Student: What are the target and the starting design?

Tutor: The target is transcription elongation factor 1 homolog from Microsporidia: MGRKKTLRSKLRTKKKKHALESRFNCPECSNENVVHCKVDRKINRGSAFCTVCGASFGCSVNNLTQPIDVYSNWIDSLTDK

The binder is an antibody Fv, numbered sequentially along each chain: VH: QVQLVQSGGEVKKPGASVKVSCKASGYTFTDYGISWVRQAPGQGLEWMGWINSYSGETNYEQKFQGRVTMTTDTSTGTAYMELRSLTSDDTAVYYCARGPPILFAPGGGSSLMVWGQGTTVTVSS VL: DIQLTQSPDSLAVSLGERATINCKSSQSLFDSEDGINYLAWYQQKPGQPPKLLIYWASIRRSGVPDRFSGSGSGTDFTLTISSLQAEDVAVYYCQQSLSSSVTFGGGTKVDIK

Co-folded model of the target and the binder:
């Protein structure tokens, strides 16, 4: 399993509207544009959350970490297996 | 496998206190808050408050302000709710529940996705 | 405080028929900054904790059957069970989470006629 990105997703690359939202595809339930990511730099934590299935991920962050990096870390944590 | 397991039921006298525990497992405890909700026999759901498991910050429903204390023990992943000065009106099933990560609900207002099994507290004279 | 009024208090619906439950909020649950209506629906069977069915007014939680749907915006919201099944007999609650002081509706009992 485990796609960092699919060919279908690549071909249907984000429209402008799509790119304005910090929403990502859920690696657990596979629904599109349902994962939100946030970073709290006061405590150096980031979280990702799927609004459909409730799957989530947490990680340490630094001053340069952006929400998309939290999502990338989540995907990497699943594909290292 | 995210799970909240609560302490057993209790019978109390008016004026006493009760402390209910809620043991969390299957997730990073400090990334999520815990809400407490109660339900009197034959009645609806009543939200009591929420605790930030990371900071210990609490947000109590006004009705319970001054009577409730919510705490956590991060070393065991356990949340506690203590309700003081009990009356018969406090007879209810008490639930702990968890929603999205704290970052998505920083004040504690959220939908509640995971629930404990409930703890029945009976207050009788 | 945001008050939620559910109607009806109870209803009986024949198997396979549509059940409709309403929830009215004393103030809008719509947050203009994120475009979300902060309204959820729960199912509760006797002796069990509540089970989240729908959040953000219309988003069905994973694993919840397609016959459950949520709709509405602002102050008026609806839970619809398009074809009632025996296992759908329960009490249903709406819940707002727009404010940090969460409130629940009074509940609607659904039975089979």
């Amino acid at each position: 399993m485990g796609r960092k990105k699919t060919l279908r997703s690549k071909l249907r690359t984000k429209k402008k509207k799509h790119a304005l939202e910090s929403r990502f595809n859920c690696p657990e339930c596979s629904n599109e544009n349902v994962v939100h990511c946030k970073v709290d730099r006061k405590i150096n934590r980031g979280s990702a959350f799927c609004t459909v299935c409730g799957a989530s991920f947490g990680c340490s962050v630094n001053n340069l970490t952006q929400p998309i990096d939290v999502y990338s870390n989540w995907i990497d944590s699943l594909t290292d297996k | 496998q995210v799970q909240l397991v609560q302490s057993g039921g209790e019978v109390k006298k008016p004026g006493a206190s009760v402390k209910v525990s809620c043991k969390a497992s299957g997730y990073t405890f400090t990334d999520y808050g815990i809400s407490w909700v109660r339900q009197a026999p034959g009645q609806g759901l009543e939200w009591m408050g929420w605790i930030n498991s990371y900071s210990g910050e609490t947000n109590y429903e006004q009705k319970f302000q001054g009577r409730v204390t919510m705490t956590t023990d991060t070393s065991t992943g356990t949340a506690y709710m203590e309700l003081r000065s009990l009356t018969s009106d406090d007879t209810a099933v008490y639930y702990c529940a968890r929603g999205p990560p704290i970052l998505f609900a920083p004040g504690g207002g959220s939908s509640l996705m995971v629930w404990g099994q409930g703890t029945t507290v009976t207050v009788s004279s | 405080d945001i008050q939620l009024t559910q109607s009806p208090d109870s209803l009986a619906v024949s198997l396979g028929e549509r059940a409709t439950i309403n929830c009215k909020s004393s103030q809008s649950l719509f947050d203009s900054e994120d475009g979300i209506n902060y309204l959820a629906w729960y199912q509760q069977k006797p002796g069990q904790p509540p089970k989240l069915l729908i959040y953000w007014a219309s988003i069905r939680r994973s694993g919840v059957p397609d016959r459950f749907s949520g709709s509405g915006s602002g102050t008026d919201f609806t839970l619809t069970i398009s074809s009632l099944q025996a296992e759908d007999v329960a009490v249903y609650y709406c819940q707002q989470s727009l404010s940090s002081s969460v409130t629940f509706g009074g509940g609607t009992k659904v039975d089979i006629k």

Student: Where does it sit?

Tutor: The heavy chain lies across the target's strands, around Lys38, Arg45, Phe49 and Ser56, and the light chain meets the target's Thr51–Cys53 loop. All structures and binding outcomes here come from computer prediction, not measurement. Each step mutates the best design so far.

Student: Step 1 is heavy-chain Asp31Ile/Pro100Ala. Asp31, in CDR-H1, forms a salt bridge with target Arg45, and Pro100, in CDR-H3, rests on target Phe49. Predicted gain, loss or no change?

Tutor: A large predicted loss, with no reliable placement on the target. Isoleucine cannot pair with a charge and alanine may loosen the loop, so either could be responsible.

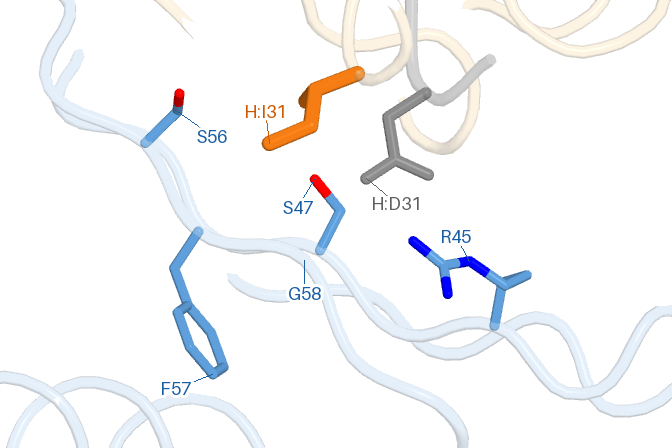
Heavy-chain Asp31Ile near target Arg45 and Ser56, with the old side chain gray, the new one orange and target residues blue. Only one of the repeated predictions is pictured each time, with dashes for its possible hydrogen bonds; the text goes by what most predictions agree on, which may be fewer bonds.

Student: In heavy-chain Tyr32Arg/Leu103Val, Tyr32 hydrogen-bonds to target Ser56, while Leu103 touches target Lys38 and Asp40 and bonds to Lys38 through the backbone. Is the variant likely to be stickier?

Tutor: No, likely less sticky, and its position is uncertain. Arginine brings positive charge toward a face already carrying some, and valine has less reach than leucine.

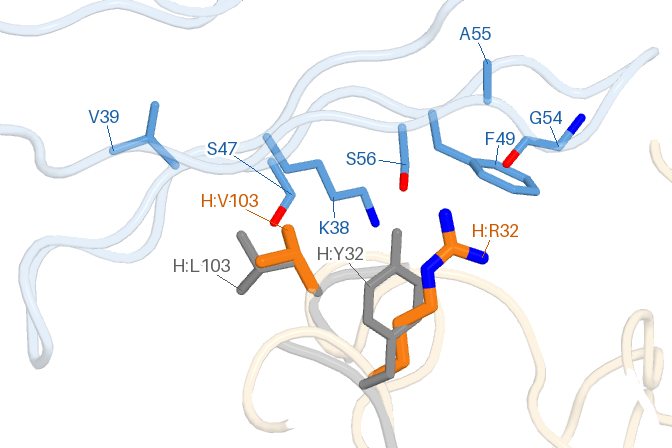
Heavy-chain Tyr32Arg/Leu103Val, overlaid on the earlier pose, near target Lys38, Phe49 and Ser56.

Student: Heavy-chain Thr28 has no steady contact, and light-chain Ser62, in CDR-L2, touches target Cys53. Say whether heavy-chain Thr28Tyr/light-chain Ser62Thr raises predicted binding.

Tutor: It does, and both mutations carry forward. The binder shifts, Tyr28 lies against target Arg45, and Thr62 has no lasting contact. A ring against arginine's flat end is a plausible benefit, though not separately tested.

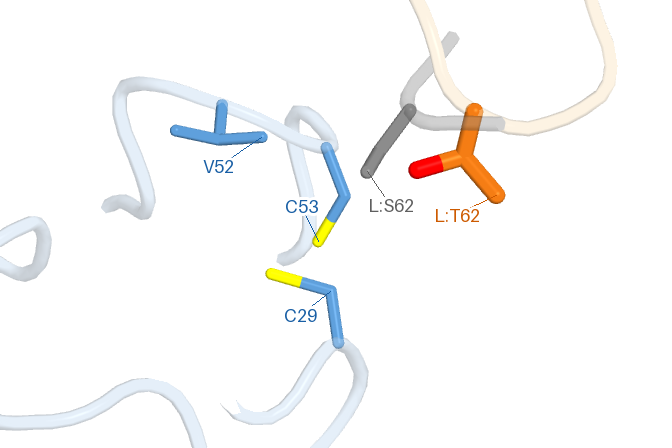
Light-chain Ser62Thr near target Cys29, Val52 and Cys53.

Student: Heavy-chain Asp31 pairs with target Arg45, and heavy-chain Tyr54, in CDR-H2, touches target Ile43. Estimate whether Asp31Tyr/Tyr54Phe improves, impairs or maintains binding.

Tutor: It likely impairs it severely, and no convincing complex emerges. Giving up the salt bridge may matter, but this pair cannot condemn either mutation individually.

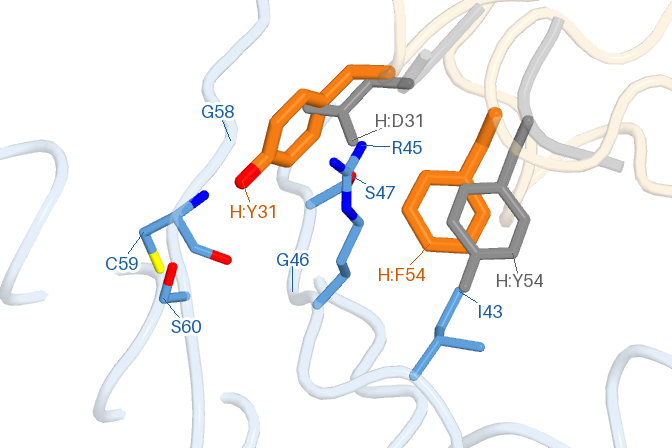
Heavy-chain Asp31Tyr/Tyr54Phe near target Ile43, Arg45 and Cys59.

Student: Heavy-chain Leu103 holds target Lys38 by packing and a backbone bond; light-chain Asp31 grazes target Thr6, Arg8 and Arg12. Is heavy-chain Leu103Glu/light-chain Asp31Ile expected to keep, gain or lose binding?

Tutor: Likely to lose a great deal, with no dependable pose. Glutamate might seem a match for Lys38, but target Asp40 is nearby too, and the site may prefer hydrocarbon.

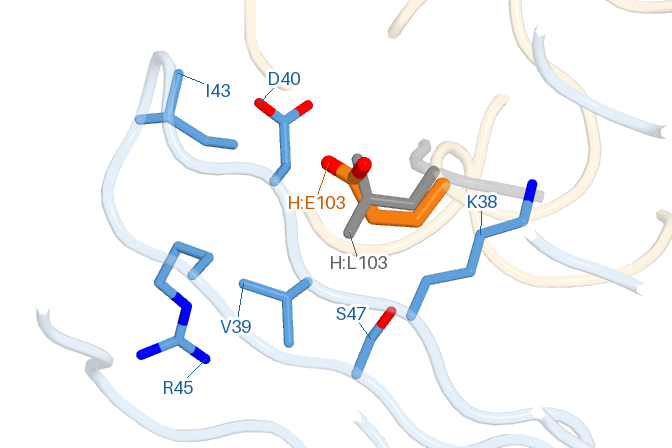
Heavy-chain Leu103Glu near target Lys38, Asp40 and Arg45.

Student: Heavy-chain Phe104 nestles among target His36, Cys37, Lys38, Ser47, Ala48 and Phe49; light-chain Leu98 brushes target Leu7. Predicted gain, loss or no change from heavy-chain Phe104Tyr/light-chain Leu98Lys?

Tutor: A large predicted loss, with the binding position unresolved. The hydroxyl may crowd a snug site, and the lysine approaches a very basic stretch of the target.

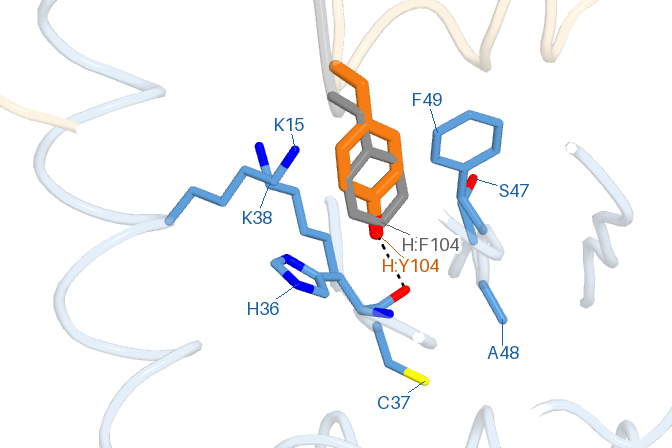
Heavy-chain Phe104Tyr near target His36, Lys38 and Phe49.

Student: Heavy-chain Phe104Trp/light-chain Glu33Leu changes that same ring and a glutamate salt-bridged to target Arg12. Likely stickier?

Tutor: No, likely less sticky. Trp104 keeps most contacts and hydrogen-bonds to target Ser47, but the binder moves. Leu33 finds no steady partner, and light-chain Ile59 leaves target Val52. Either the bulkier ring or the lost charge pair could explain it.

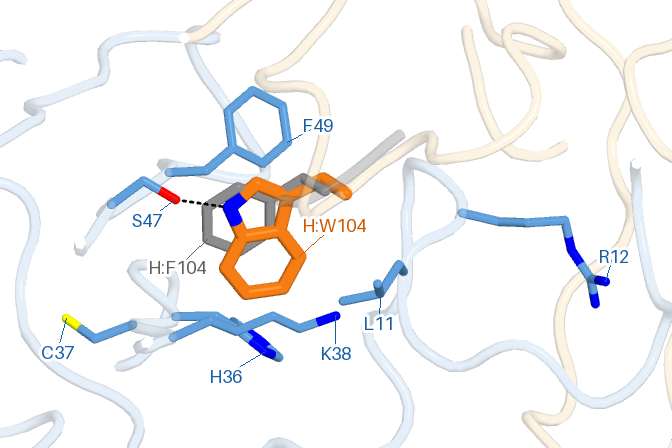
Heavy-chain Phe104Trp near target His36, Ser47 and Phe49.

Student: Heavy-chain Leu103Thr/Phe104Leu replaces both neighbors that cover target Lys38 and the adjoining strand. Say whether it raises predicted binding.

Tutor: It doesn't; it lowers it sharply, leaving no trustworthy pose. Both side chains shrink, probably removing too much nonpolar surface from the center.

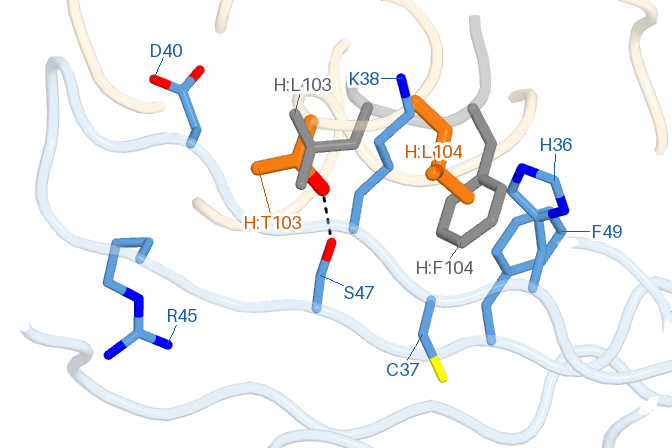
Heavy-chain Leu103Thr/Phe104Leu near target Lys38, Ser47 and Phe49.

Student: Heavy-chain Tyr32 now only skims target Ser56, and light-chain Asp34 forms a salt bridge with target Arg12. Estimate the effect of heavy-chain Tyr32His/light-chain Asp34Glu.

Tutor: It likely improves binding, so both are kept. In a shifted pose, His32 hydrogen-bonds to Ser56, perhaps because the smaller ring fits better. Yet light-chain positions 33 and 34 lose their bridges to Arg12, and light-chain Ile59 leaves target Val52, so the contacts explain the gain only partly.

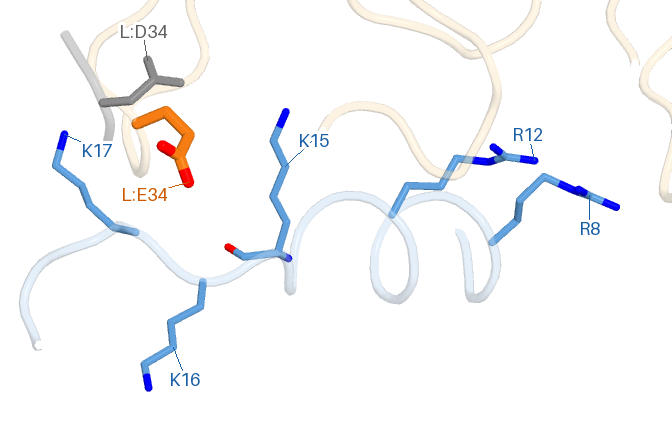
Light-chain Asp34Glu near target Arg8, Arg12 and Lys15.

Student: Heavy-chain Asp31Tyr/Pro100Glu alters the salt bridge to target Arg45 and the proline on target Phe49. Should I expect it to keep, gain or lose binding?

Tutor: Likely to gain, and this becomes the best design so far. Tyr31 packs against target Arg45, Gly58 and Cys59 and hydrogen-bonds to the Cys59 backbone, while Glu100 stays on Phe49. As the binder shifts, heavy-chain Thr30 and Tyr54 engage Arg45, and heavy-chain Tyr28 leaves it. This broader grip may outweigh the salt bridge. Asp31Tyr also appeared in step 4, so its surroundings seem to matter.

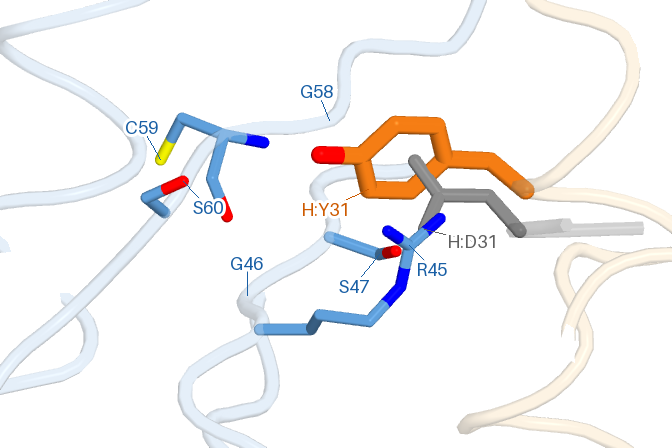
Heavy-chain Asp31Tyr near target Arg45, Gly58 and Cys59.

Student: Heavy-chain Tyr54 now lies on target Arg45, and heavy-chain Glu100 on target Phe49. Predicted gain, loss or no change from Tyr54Ser/Glu100Val?

Tutor: A large predicted loss. Ser54 hydrogen-bonds to Arg45 and Val100 still touches Phe49, but the pose changes, and light-chain Glu34 loses a salt bridge it had acquired with target Lys38. Losing the ring, the negative charge or both may be the cause.

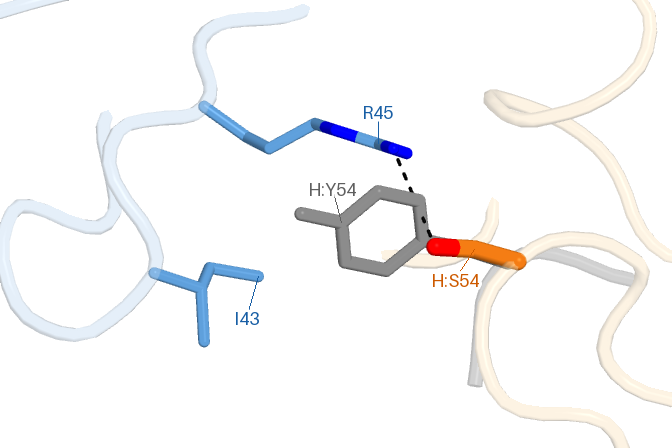
Heavy-chain Tyr54Ser near target Ile43 and Arg45.

Student: Heavy-chain Pro101 sits on target Ser47 and Phe49, and light-chain Glu34 pairs with target Lys38. Is heavy-chain Pro101Asn/light-chain Glu34Asp likely to be stickier?

Tutor: No, likely far less sticky, and it cannot be placed with confidence. Proline probably shapes the loop as well as packing, and the shorter aspartate may not reach Lys38.

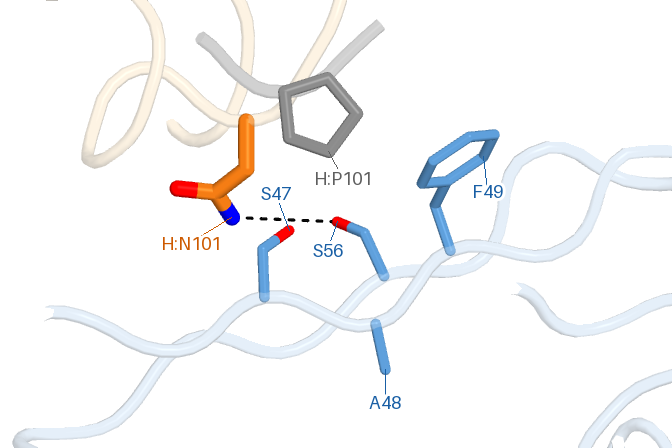
Heavy-chain Pro101Asn near target Ser47, Phe49 and Ser56.

Student: Heavy-chain Tyr31Gly/Pro101Ser replaces the ring spanning target Arg45, Gly58 and Cys59, along with that same proline. Say whether it raises predicted binding.

Tutor: It doesn't; it lowers it greatly, with no clear pose. Two packing surfaces disappear, and both loops probably become floppier.

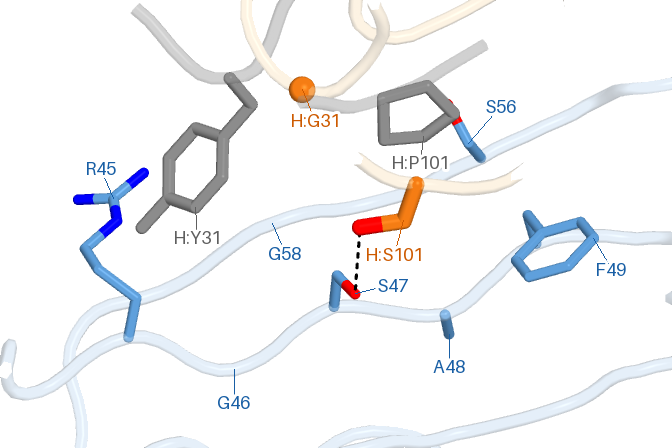
Heavy-chain Tyr31Gly/Pro101Ser near target Arg45, Phe49 and Gly58.

Student: Heavy-chain Thr30 hydrogen-bonds to target Arg45. Light-chain Tyr55, a framework residue, touches target Phe49 and Thr51 and bonds to the Thr51 backbone. Estimate the effect of heavy-chain Thr30Val/light-chain Tyr55Lys.

Tutor: It likely impairs binding badly. Val30 hardly reaches Arg45, and Lys55 keeps only the packing on Thr51. The binder moves, gaining some contacts but losing light-chain Glu34's bridge to target Lys38. Valine's lack of a hydroxyl and lysine's positive charge are both suspects.

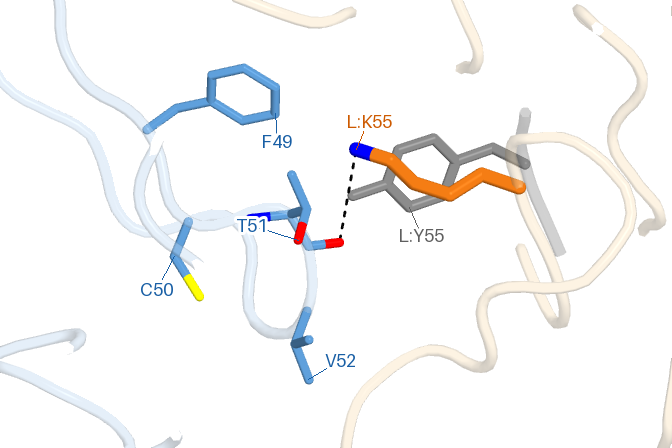
Light-chain Tyr55Lys near target Phe49, Thr51 and Val52.

Student: Heavy-chain Tyr31 and Tyr54 both touch target Arg45, and Tyr31 also bonds to the target's Cys59 backbone. Is Tyr31Phe/Tyr54Asp expected to keep, gain or lose binding?

Tutor: Likely to lose. Phe31 keeps the packing without the hydrogen bond. Asp54 forms a salt bridge with Arg45, but heavy-chain Thr30's bonds to it disappear. The new charge pair apparently does not repay those losses.

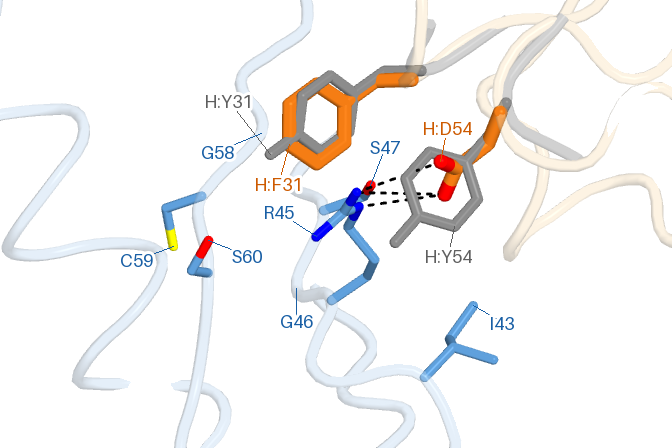
Heavy-chain Tyr31Phe/Tyr54Asp near target Ile43, Arg45 and Cys59.

Student: Heavy-chain Phe104 still sits between target His36, Lys38 and Phe49, and light-chain Arg61 lightly touches target Val52 through Gly54. Predicted gain, loss or no change from heavy-chain Phe104Tyr/light-chain Arg61Gln?

Tutor: A large predicted loss, without a credible pose. Tyr104 has now fared poorly with two different partners, which suggests, without proving, that its hydroxyl is unwelcome.

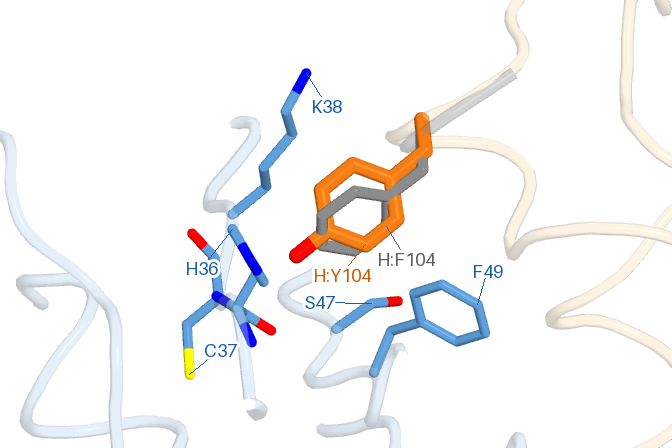
Heavy-chain Phe104Tyr, overlaid on the earlier pose, near target His36, Lys38 and Phe49.

Student: Heavy-chain Tyr54 rests on target Arg45, and light-chain Tyr55 on target Phe49 and Thr51, bonding to the latter's backbone. Is heavy-chain Tyr54Phe/light-chain Tyr55His likely to be stickier?

Tutor: Yes, likely stickier, and both are kept. Phe54 covers target Ile43 as well as Arg45, while His55 touches only Thr51. In the shifted pose, heavy-chain Glu100 forms a salt bridge with target Arg8, heavy-chain Phe104 bonds to Arg8 through the backbone, and heavy-chain Pro106 meets target Leu11. The gain may owe much to this wider footprint.

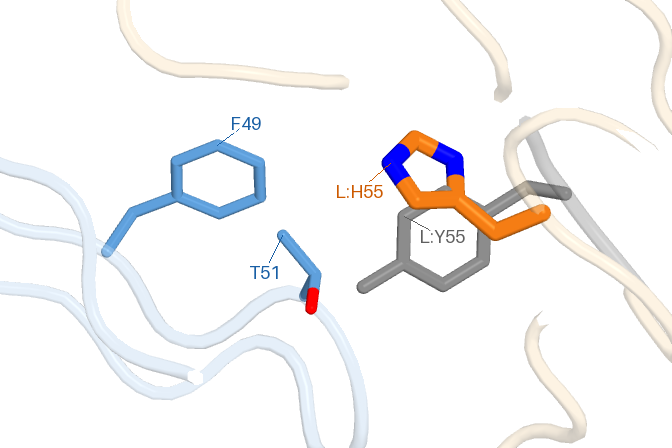
Light-chain Tyr55His near target Phe49 and Thr51, with the old binder overlaid on the new pose.

Student: Which design is best overall?

Tutor: That one, with a confidently modelled interface and far better predicted binding than the start: VH: QVQLVQSGGEVKKPGASVKVSCKASGYYFTYHGISWVRQAPGQGLEWMGWINSFSGETNYEQKFQGRVTMTTDTSTGTAYMELRSLTSDDTAVYYCARGEPILFAPGGGSSLMVWGQGTTVTVSS VL: DIQLTQSPDSLAVSLGERATINCKSSQSLFDSEEGINYLAWYQQKPGQPPKLLIHWASIRRTGVPDRFSGSGSGTDFTLTISSLQAEDVAVYYCQQSLSSSVTFGGGTKVDIK

It carries heavy-chain Thr28Tyr/Asp31Tyr/Tyr32His/Tyr54Phe/Pro100Glu and light-chain Asp34Glu/Tyr55His/Ser62Thr.

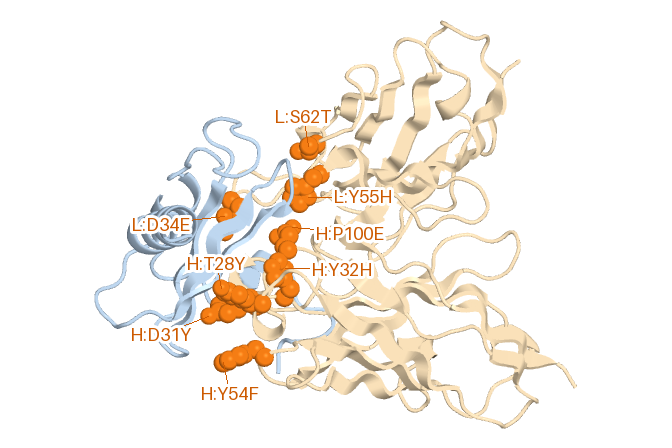
The final complex, with the target pale blue, the binder pale orange and side chains that differ from the start as orange spheres.

Student: What does this target want from a binder?

Tutor: The predictions favor a nonpolar CDR-H3 core, with heavy-chain Pro101, Leu103 and Phe104 covering the strands around target Lys38, Ser47 and Phe49. Around target Arg45, they favor hydrogen bonds from heavy-chain Thr30, a tyrosine at 31 that reaches the target's Cys59 backbone, and an aromatic ring at 54. Heavy-chain His32 suits target Ser56, and heavy-chain Glu100 complements target Arg8.

On the light chain, His55, Trp56, Ile59, Arg61 and Thr62 hold the target's Thr51–Cys53 loop, while Ser97, Leu98 and Ser100 make backbone hydrogen bonds along the target's N-terminal stretch.

The predictions argue against shrinking the core or making it polar, enlarging heavy-chain Phe104, putting small polar residues at heavy-chain 54, and adding positive charge against this basic target. Every mutation came with a partner, so these are preferences inferred from pairs.